# A helical minibinder against a Microbacteriaceae cupin

The target was an (S)-ureidoglycine aminohydrolase cupin domain-containing protein from Microbacteriaceae.

Target sequence: MTQHVAVTDVFERIADAGPLQAPLGTSTTGPTQTWLEEFTSDSEKGVHTGFWRCDPGVSEWDFAEIGEVIHVLRGRMTVTEQGGEPVALGPGDVASFPIGWKGTWEITETLEKFYVML

Starting binder, 69 residues: GNYVRTVFFMKIELEIIKQAIARIKRELADPDNGFSEQEKEDLRAELAYLQKVYPELKQELEDIEAAHQ

Predicted complex (target, then binder):
Amino acid sequence: MTQHVAVTDVFERIADAGPLQAPLGTSTTGPTQTWLEEFTSDSEKGVHTGFWRCDPGVSEWDFAEIGEVIHVLRGRMTVTEQGGEPVALGPGDVASFPIGWKGTWEITETLEKFYVML
Amino acid sequence: GNYVRTVFFMKIELEIIKQAIARIKRELADPDNGFSEQEKEDLRAELAYLQKVYPELKQELEDIEAAHQ
């Protein structure tokens, strides 16, 4: 059966998921509030999707065993892979963090995204 | 909420463990891996540990999800 949701409905109801912490990114600027709503989860194929909101802050991310593809819906962030150049992301942008990606996420305006972890 | 966060973290942790198991198996099977014998023994011990905890965590998640129904 087709699973579907309107993005605006998601972010009107999205649940408090507490401060950003492992196994997600590790905040370096103090507690950073997050919100989460899972959309699909296929443990057999290892694919998990959902919606995430995160307040401004700086965090370190290490995609050692699982990657992530994001579609930024609202907000602003800059991501910088170790040894790489900063990449600015805003509404409409898509970014991929494949297995092996390690670096910094700097959120400058409360970020809302759709994610696929695989 | 506590449930949403807990379930999400457990699912992601299970995925991380599953991928680590697969990676360690590939590393140990690679004849050109370059590991010392001690490093191979450490990887084998880690593999055994992960293979033990994966089904335990999976069962815990299933129990939590069933109880929430």

The binder's first helix lay across strands and loops of the target. It began near target Ala17 and Gln21, passed over a largely nonpolar patch of Pro23, Leu24, Leu36, Tyr115 and Met117, bordered by Glu38 and His48, and continued toward Glu65 and Ile66.

All structures and outcomes here were computed, and none was confirmed by experiment. Every replacement was made in the binder, and each mutant was built on and compared with the reference, the best design up to that point.

## 1. Positions 9 and 15

With phenylalanine 9 changed to asparagine and glutamate 15 to histidine, affinity was predicted to increase. Phe9 had covered target Gln21, Pro23 and Leu24, whereas Asn9 touched only Pro23. His15 preserved the glutamate's packing on target Gly46 and Ile66 and its hydrogen bond to His48, and also reached Leu118. Binder Ile12 gained contact with target Ile66. A closer fit around Ile66 may have helped, though neither replacement was tested alone. This mutant became the reference.

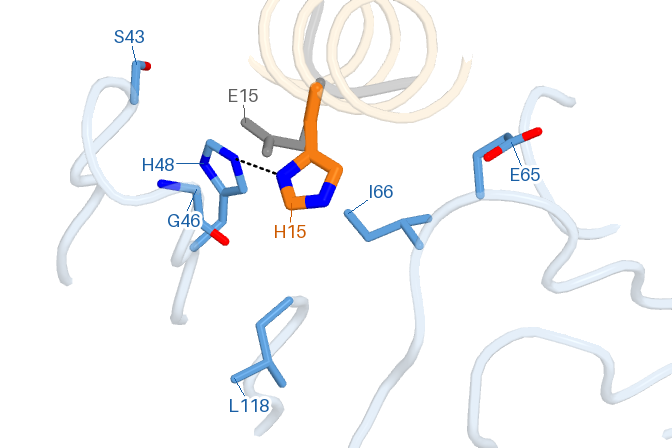
Glutamate 15 to histidine near target Gly46, His48, Ile66 and Leu118, with the old side chain gray, the new one orange and target residues blue. Only one of the repeated predictions is pictured each time, with dashes for its possible hydrogen bonds; the text counts only contacts that most of the models share.

## 2. Positions 12, 15 and 18

Isoleucine 12 to lysine, histidine 15 to valine and lysine 18 to arginine gave a prediction that was, in short, far worse. Lys12 lost the isoleucine's packing on target Pro23 and His48, and Val15 gave up Leu118 and the hydrogen bond to His48. Arg18 added a bond to the backbone of target Ser43. Placing a charge beside target Ile66 and Met117 was a plausible cost.

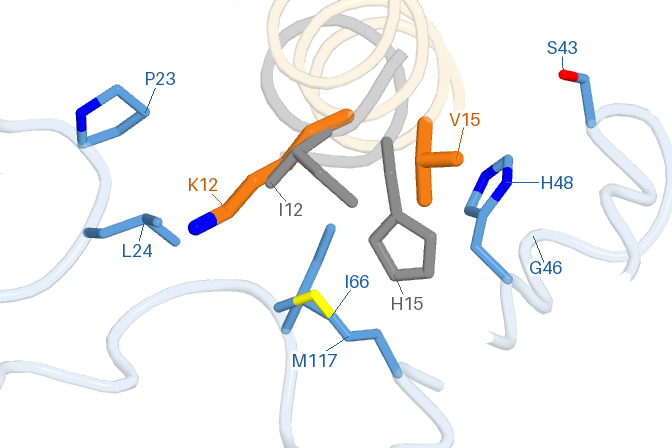
Histidine 15 to valine and isoleucine 12 to lysine, with target Pro23, His48, Ile66 and Met117.

## 3. Positions 4 and 12

Against the reference, valine 4 to serine with isoleucine 12 to valine was computed to be worse. Ser4 only grazed target Leu36, on which the valine had rested. Val12, one carbon shorter than isoleucine, held target Pro23 but lost His48, Ile66 and Met117. Both replacements removed nonpolar bulk, probably leaving the patch less well covered.

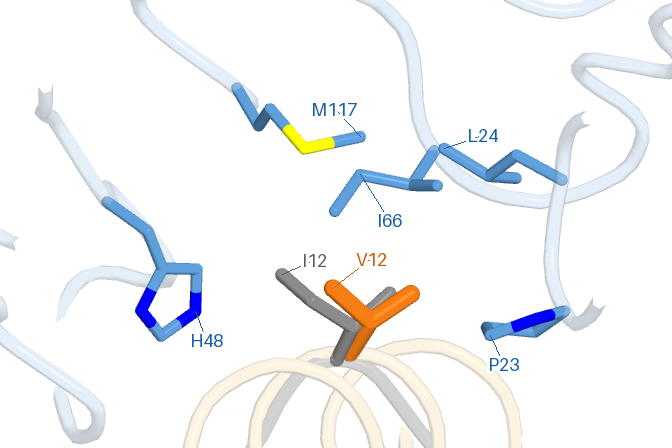
Isoleucine 12 to valine beside target Pro23, His48, Ile66 and Met117.

## 4. Positions 5 and 15

When arginine 5 went to lysine and histidine 15 to asparagine, predicted engagement of the target waned. Lys5 exchanged a hydrogen bond to the backbone of target Ala17 for one to Gln21. Asn15 bonded to the backbone of target Gly46 but lost His48 and Leu118, and binder Ile12 slipped off target Ile66. The new bonds apparently did not repay these losses.

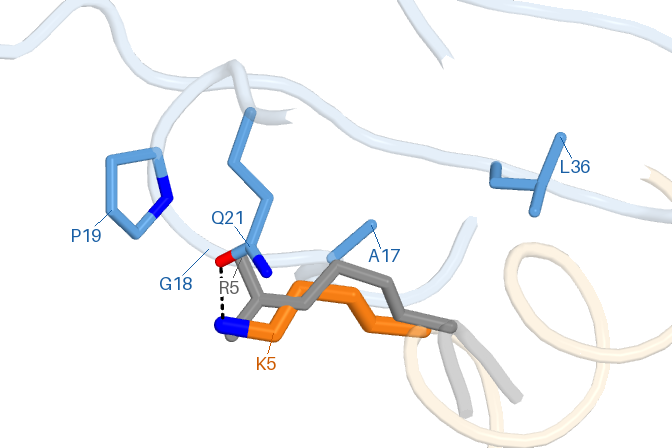
Arginine 5 to lysine beside target Ala17 and Gln21.

## 5. Positions 4, 11 and 20

The next model combined valine 4 to methionine, lysine 11 to asparagine and alanine 20 to lysine, and it appeared to impair binding severely. Met4 left target Leu36 for Glu37 and Glu38. Asn11 traded the salt bridge with target Glu38 for a hydrogen bond to Ser41, while Lys20 lay against Glu65 as the alanine had. Binder Asn2 also lost its hold on target Asp16 and Ala17. Several small anchors thus disappeared together.

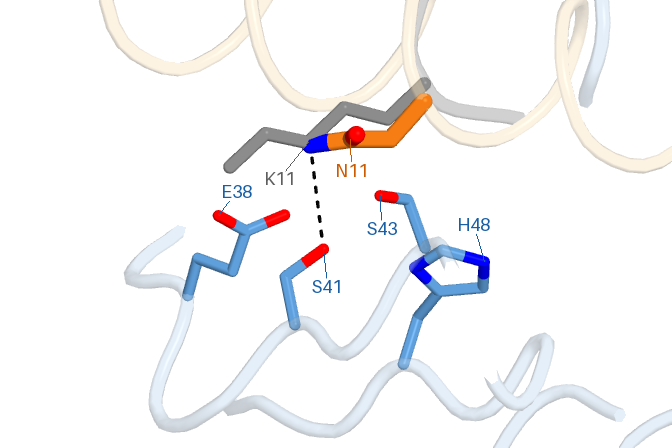
Lysine 11 to asparagine near target Glu38 and Ser41.

## 6. Positions 11 and 16

With lysine 11 changed to arginine and isoleucine 16 to phenylalanine, affinity was expected to fall steeply. Lys11 had paired with target Glu38, and Ile16 had lain against Glu65 and Ile66. The mutant could not be placed reliably on the target, so its contacts offered no explanation. Crowding by the larger side chains remained a conjecture.

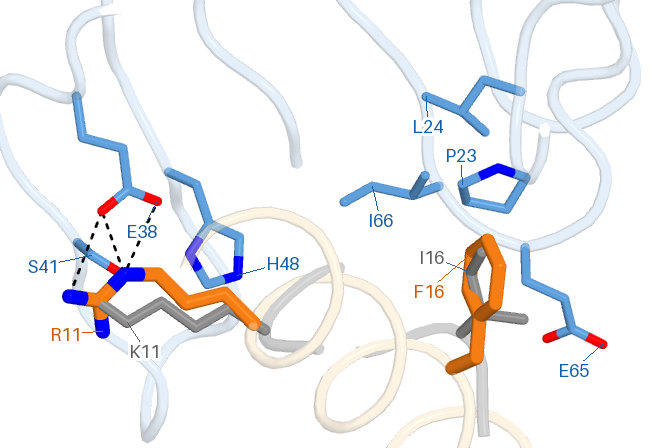
Isoleucine 16 to phenylalanine and lysine 11 to arginine, with target Glu38, Glu65 and Ile66.

## 7. Positions 11 and 15

For lysine 11 to histidine with histidine 15 to threonine, the prediction in a word was neutral. In place of the salt bridge, His11 packed against and hydrogen-bonded to both target Glu38 and Ser41. Thr15 lost target Leu118 but retained Gly46, Ile66 and the bond to His48. Hydrogen bonding to Glu38 seemed able to stand in for a charge pair. The reference was unchanged.

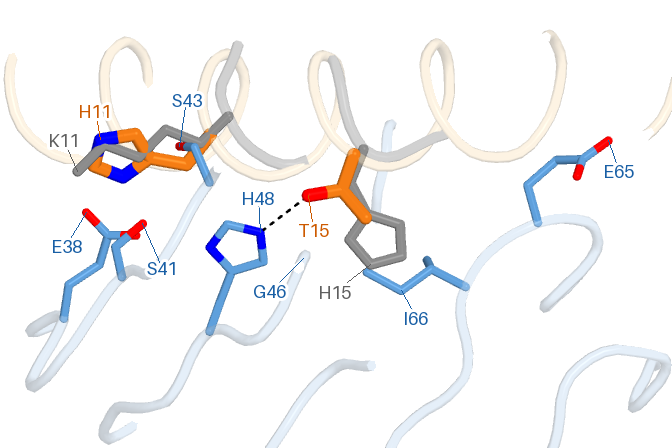
Histidine 15 to threonine and lysine 11 to histidine, with target Glu38, Ser41, Gly46 and His48.

## 8. Positions 11 and 19

Lysine 11 to valine with glutamine 19 to arginine ranked below the reference in predicted binding. Val11, unable to pair with target Glu38, merely brushed His48. Arg19 kept the glutamine's packing on target Glu65 and added a bond to its backbone, while binder Ile12 lost target Ile66. Leaving the Glu38 carboxylate without its partner was a likely penalty.

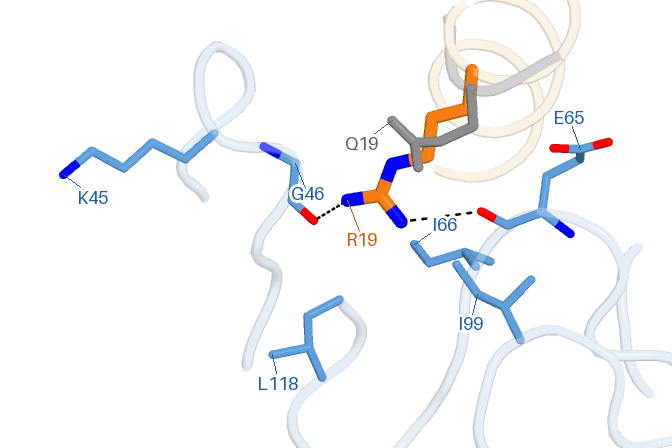
Glutamine 19 to arginine near target Glu65 and Ile66.

## 9. Positions 5, 13 and 49

With arginine 5 to serine, glutamate 13 to threonine and tyrosine 49 to glutamate, modelled engagement intensified. Ser5 kept the packing and backbone hydrogen bond at target Ala17 while giving up Gln21. Thr13 just reached target Pro23, where the glutamate had made no lasting contact. Position 49, on the second helix, had no stable contact before or after. These contacts did not explain the gain, and all three replacements passed into the new reference.

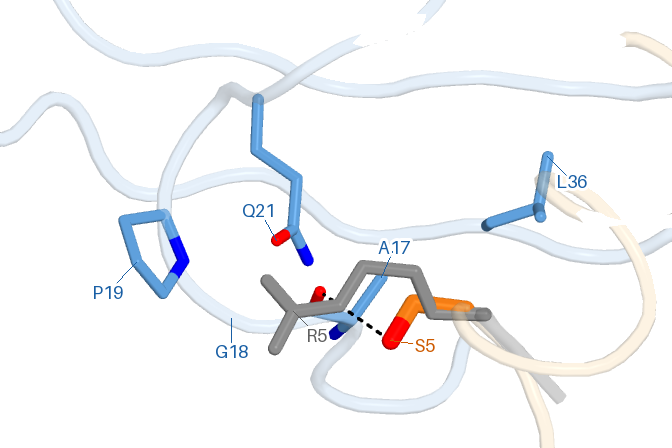
Arginine 5 to serine beside target Ala17 and Gln21.

## 10. Positions 15, 19 and 40

Histidine 15 to glutamate, glutamine 19 to arginine and lysine 40 to leucine were modelled together and appeared to leave binding about the same. Glu15 lost target Leu118 but bonded to His48, which His15 no longer did in this reference. Arg19 added backbone bonds to target Gly46 and Glu65 and packing on Ile66, which binder Ile12 released. Position 40 stayed outside the interface. Gains and losses may have cancelled, and the reference stood.

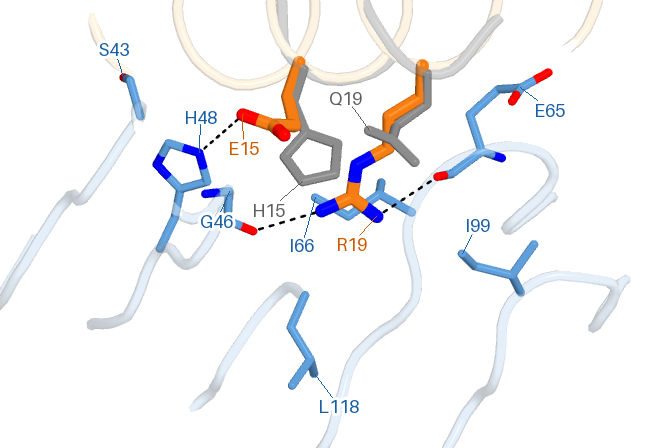
Histidine 15 to glutamate and glutamine 19 to arginine, with target Gly46, His48, Glu65 and Leu118.

## 11. Positions 8, 12 and 23

Given phenylalanine 8 to leucine, isoleucine 12 to methionine and arginine 23 to isoleucine, affinity was predicted to drop sharply. Phe8 and Ile12 had covered the nonpolar patch, and Arg23 had formed a salt bridge with target Glu65. No dependable binding arrangement emerged, so the loss could not be apportioned among them.

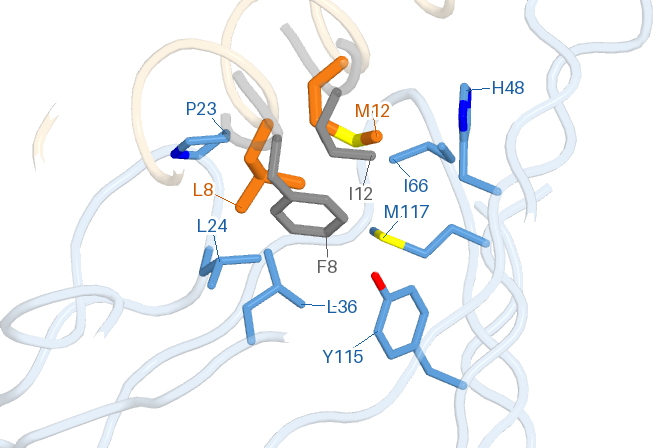
Isoleucine 12 to methionine and phenylalanine 8 to leucine, with target Leu24, Leu36, Tyr115 and Met117.

## 12. Positions 2, 7 and 8

Asparagine 2 to serine, valine 7 to isoleucine and phenylalanine 8 to methionine were, in a word, worse by prediction. Ser2 lost the backbone bond to target Asp16 and the packing on Ala17, and Ile7 lost the valine's faint touch on Glu38. Met8 held target Leu36 and Tyr115 but not Leu24 or Glu38, suggesting that a flexible chain covered this surface less well than a flat ring.

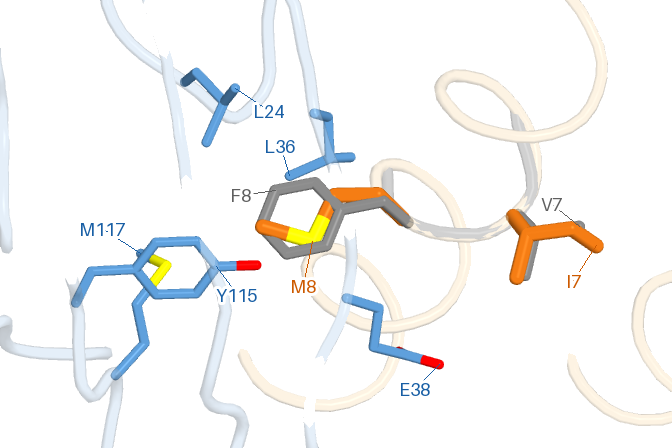
Phenylalanine 8 to methionine and valine 7 to isoleucine, with target Leu24, Leu36, Glu38 and Tyr115.

## 13. Positions 8 and 13

Relative to the reference, phenylalanine 8 to tyrosine with threonine 13 to lysine was computed to bind more weakly. Tyr8 gained target Met117 but lost Leu24 and Glu38, while Lys13 leaned more fully on Pro23 than the threonine had. The added hydroxyl may have shifted the ring, in which case aromatic character alone was insufficient.

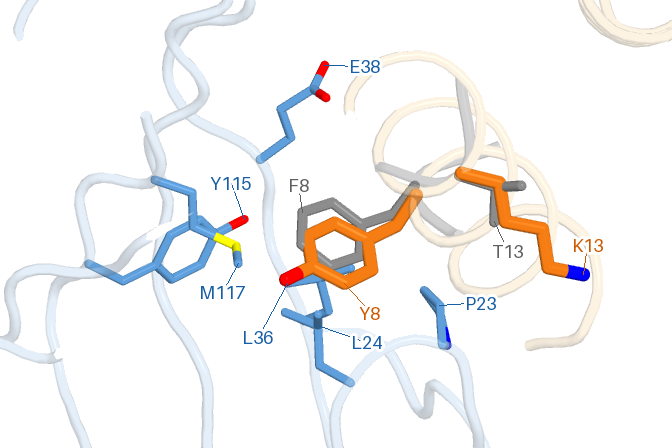
Phenylalanine 8 to tyrosine and threonine 13 to lysine, with target Pro23, Leu24, Tyr115 and Met117.

## 14. Positions 4, 5 and 16

After valine 4 to serine, serine 5 to alanine and isoleucine 16 to histidine, predicted engagement weakened. Ser4 again scarcely met target Leu36, and Ala5 rested on Ala17 without the hydrogen bond. His16 kept the isoleucine's partners, target Glu65 and Ile66. Binder Asn2 lost target Ala17, and binder Lys18 its backbone bond to target Glu44. Poorer cover of Leu36 was a feature shared with mutant 3.

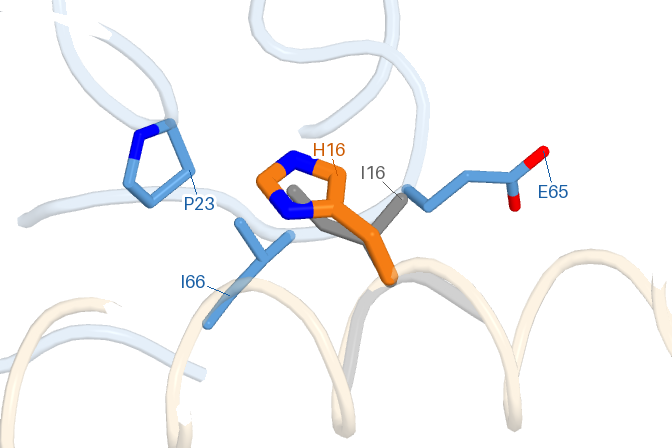
Isoleucine 16 to histidine beside target Glu65 and Ile66.

## 15. Positions 5 and 19

A model with serine 5 to glycine and glutamine 19 to arginine appeared to leave binding essentially unaffected. Gly5 lost the hydrogen bond and most contact with target Ala17, and Arg19 again bonded to the Glu65 backbone. Binder Ile12, His15 and Lys18 each lost a contact. Either these interactions and the Ala17 bond were dispensable, or the arginine compensated. The reference was retained.

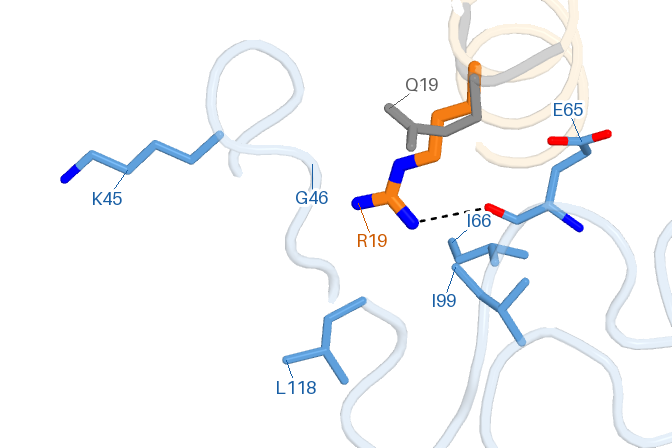
Glutamine 19 to arginine with target Gly46, Glu65 and Ile66.

## 16. Positions 4, 8 and 15

With valine 4 to tyrosine, phenylalanine 8 to tyrosine and histidine 15 to asparagine, affinity was expected to decrease greatly. Tyr4 abandoned target Leu36 for Ala15, and Tyr8 again lost Leu24 and Glu38. Asn15 gave up target Leu118 but bonded to Gly46 and His48, and binder Asn9 and Lys11 gained hydrogen bonds too. Extra polar contacts seemed a poor exchange for nonpolar fit.

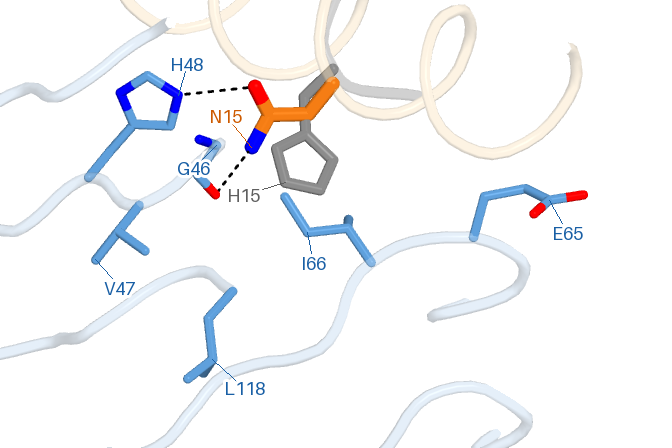
Histidine 15 to asparagine near target Gly46, His48 and Leu118.

## 17. Positions 8 and 9

The computed verdict on phenylalanine 8 to methionine with asparagine 9 to aspartate was, in a word, worse. Met8 once more lost target Leu24 and Glu38, while Asp9 kept Pro23 and added a hydrogen bond to Gln21. The resemblance to mutant 12 pointed toward the missing ring, without isolating it.

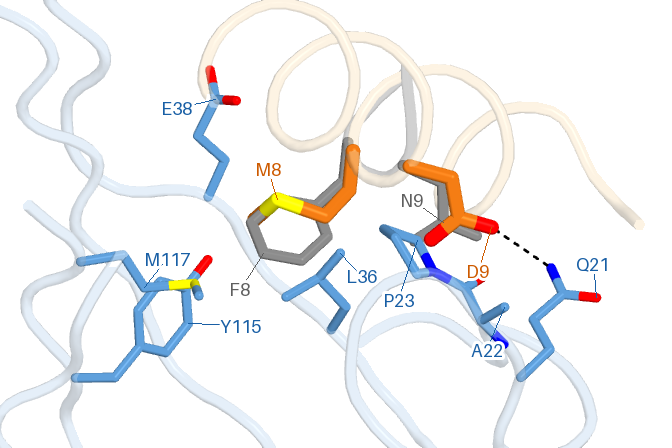
Phenylalanine 8 to methionine and asparagine 9 to aspartate, with target Gln21, Pro23, Leu36 and Tyr115.

## The resulting design

The best design was mutant 9, which differed from the start at Ser5, Asn9, Thr13, His15 and Glu49. Its interface was confidently modelled, and its predicted binding was far better than that of the starting binder.

Final sequence: GNYVSTVFNMKITLHIIKQAIARIKRELADPDNGFSEQEKEDLRAELAELQKVYPELKQELEDIEAAHQ

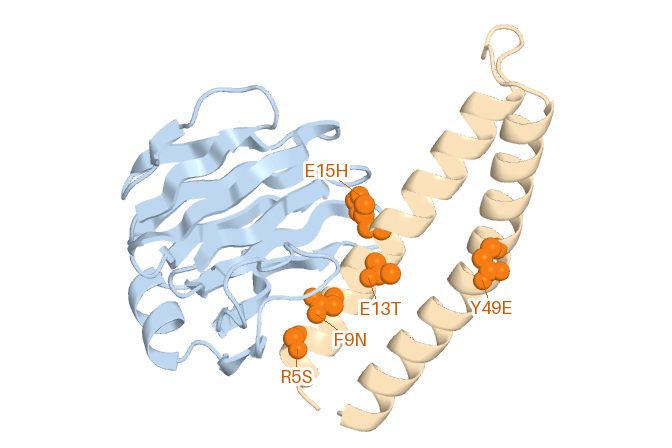
The whole final complex, with the target pale blue, the binder pale orange and side chains that differ from the start as orange spheres.

## What the target favored

The predictions favored a closely fitted nonpolar stripe on the first helix: Val4 on target Leu36, Phe8 across Leu24, Leu36, Glu38 and Tyr115, and Ile12 among Pro23, His48, Ile66 and Met117. Every mutant that altered one of these three fared worse, although each carried other replacements too.

Beside the stripe, position 11 appeared to need a polar partner for target Glu38, either lysine or histidine. Position 15 accepted histidine, threonine or glutamate against target Gly46 and Ile66, whereas valine and asparagine occurred only in poorer mutants. Positions 5 and 9 did not need large side chains, and arginine at 19 brought no clear benefit. Asn2, bonded to the backbone of target Asp16, and Ile16 and Arg23, against target Glu65, were worth keeping on thinner evidence.

The models argued against shrinking or enlarging Val4, replacing the Phe8 ring or adding a hydroxyl to it, shortening or charging Ile12, and giving up close packing for additional hydrogen bonds.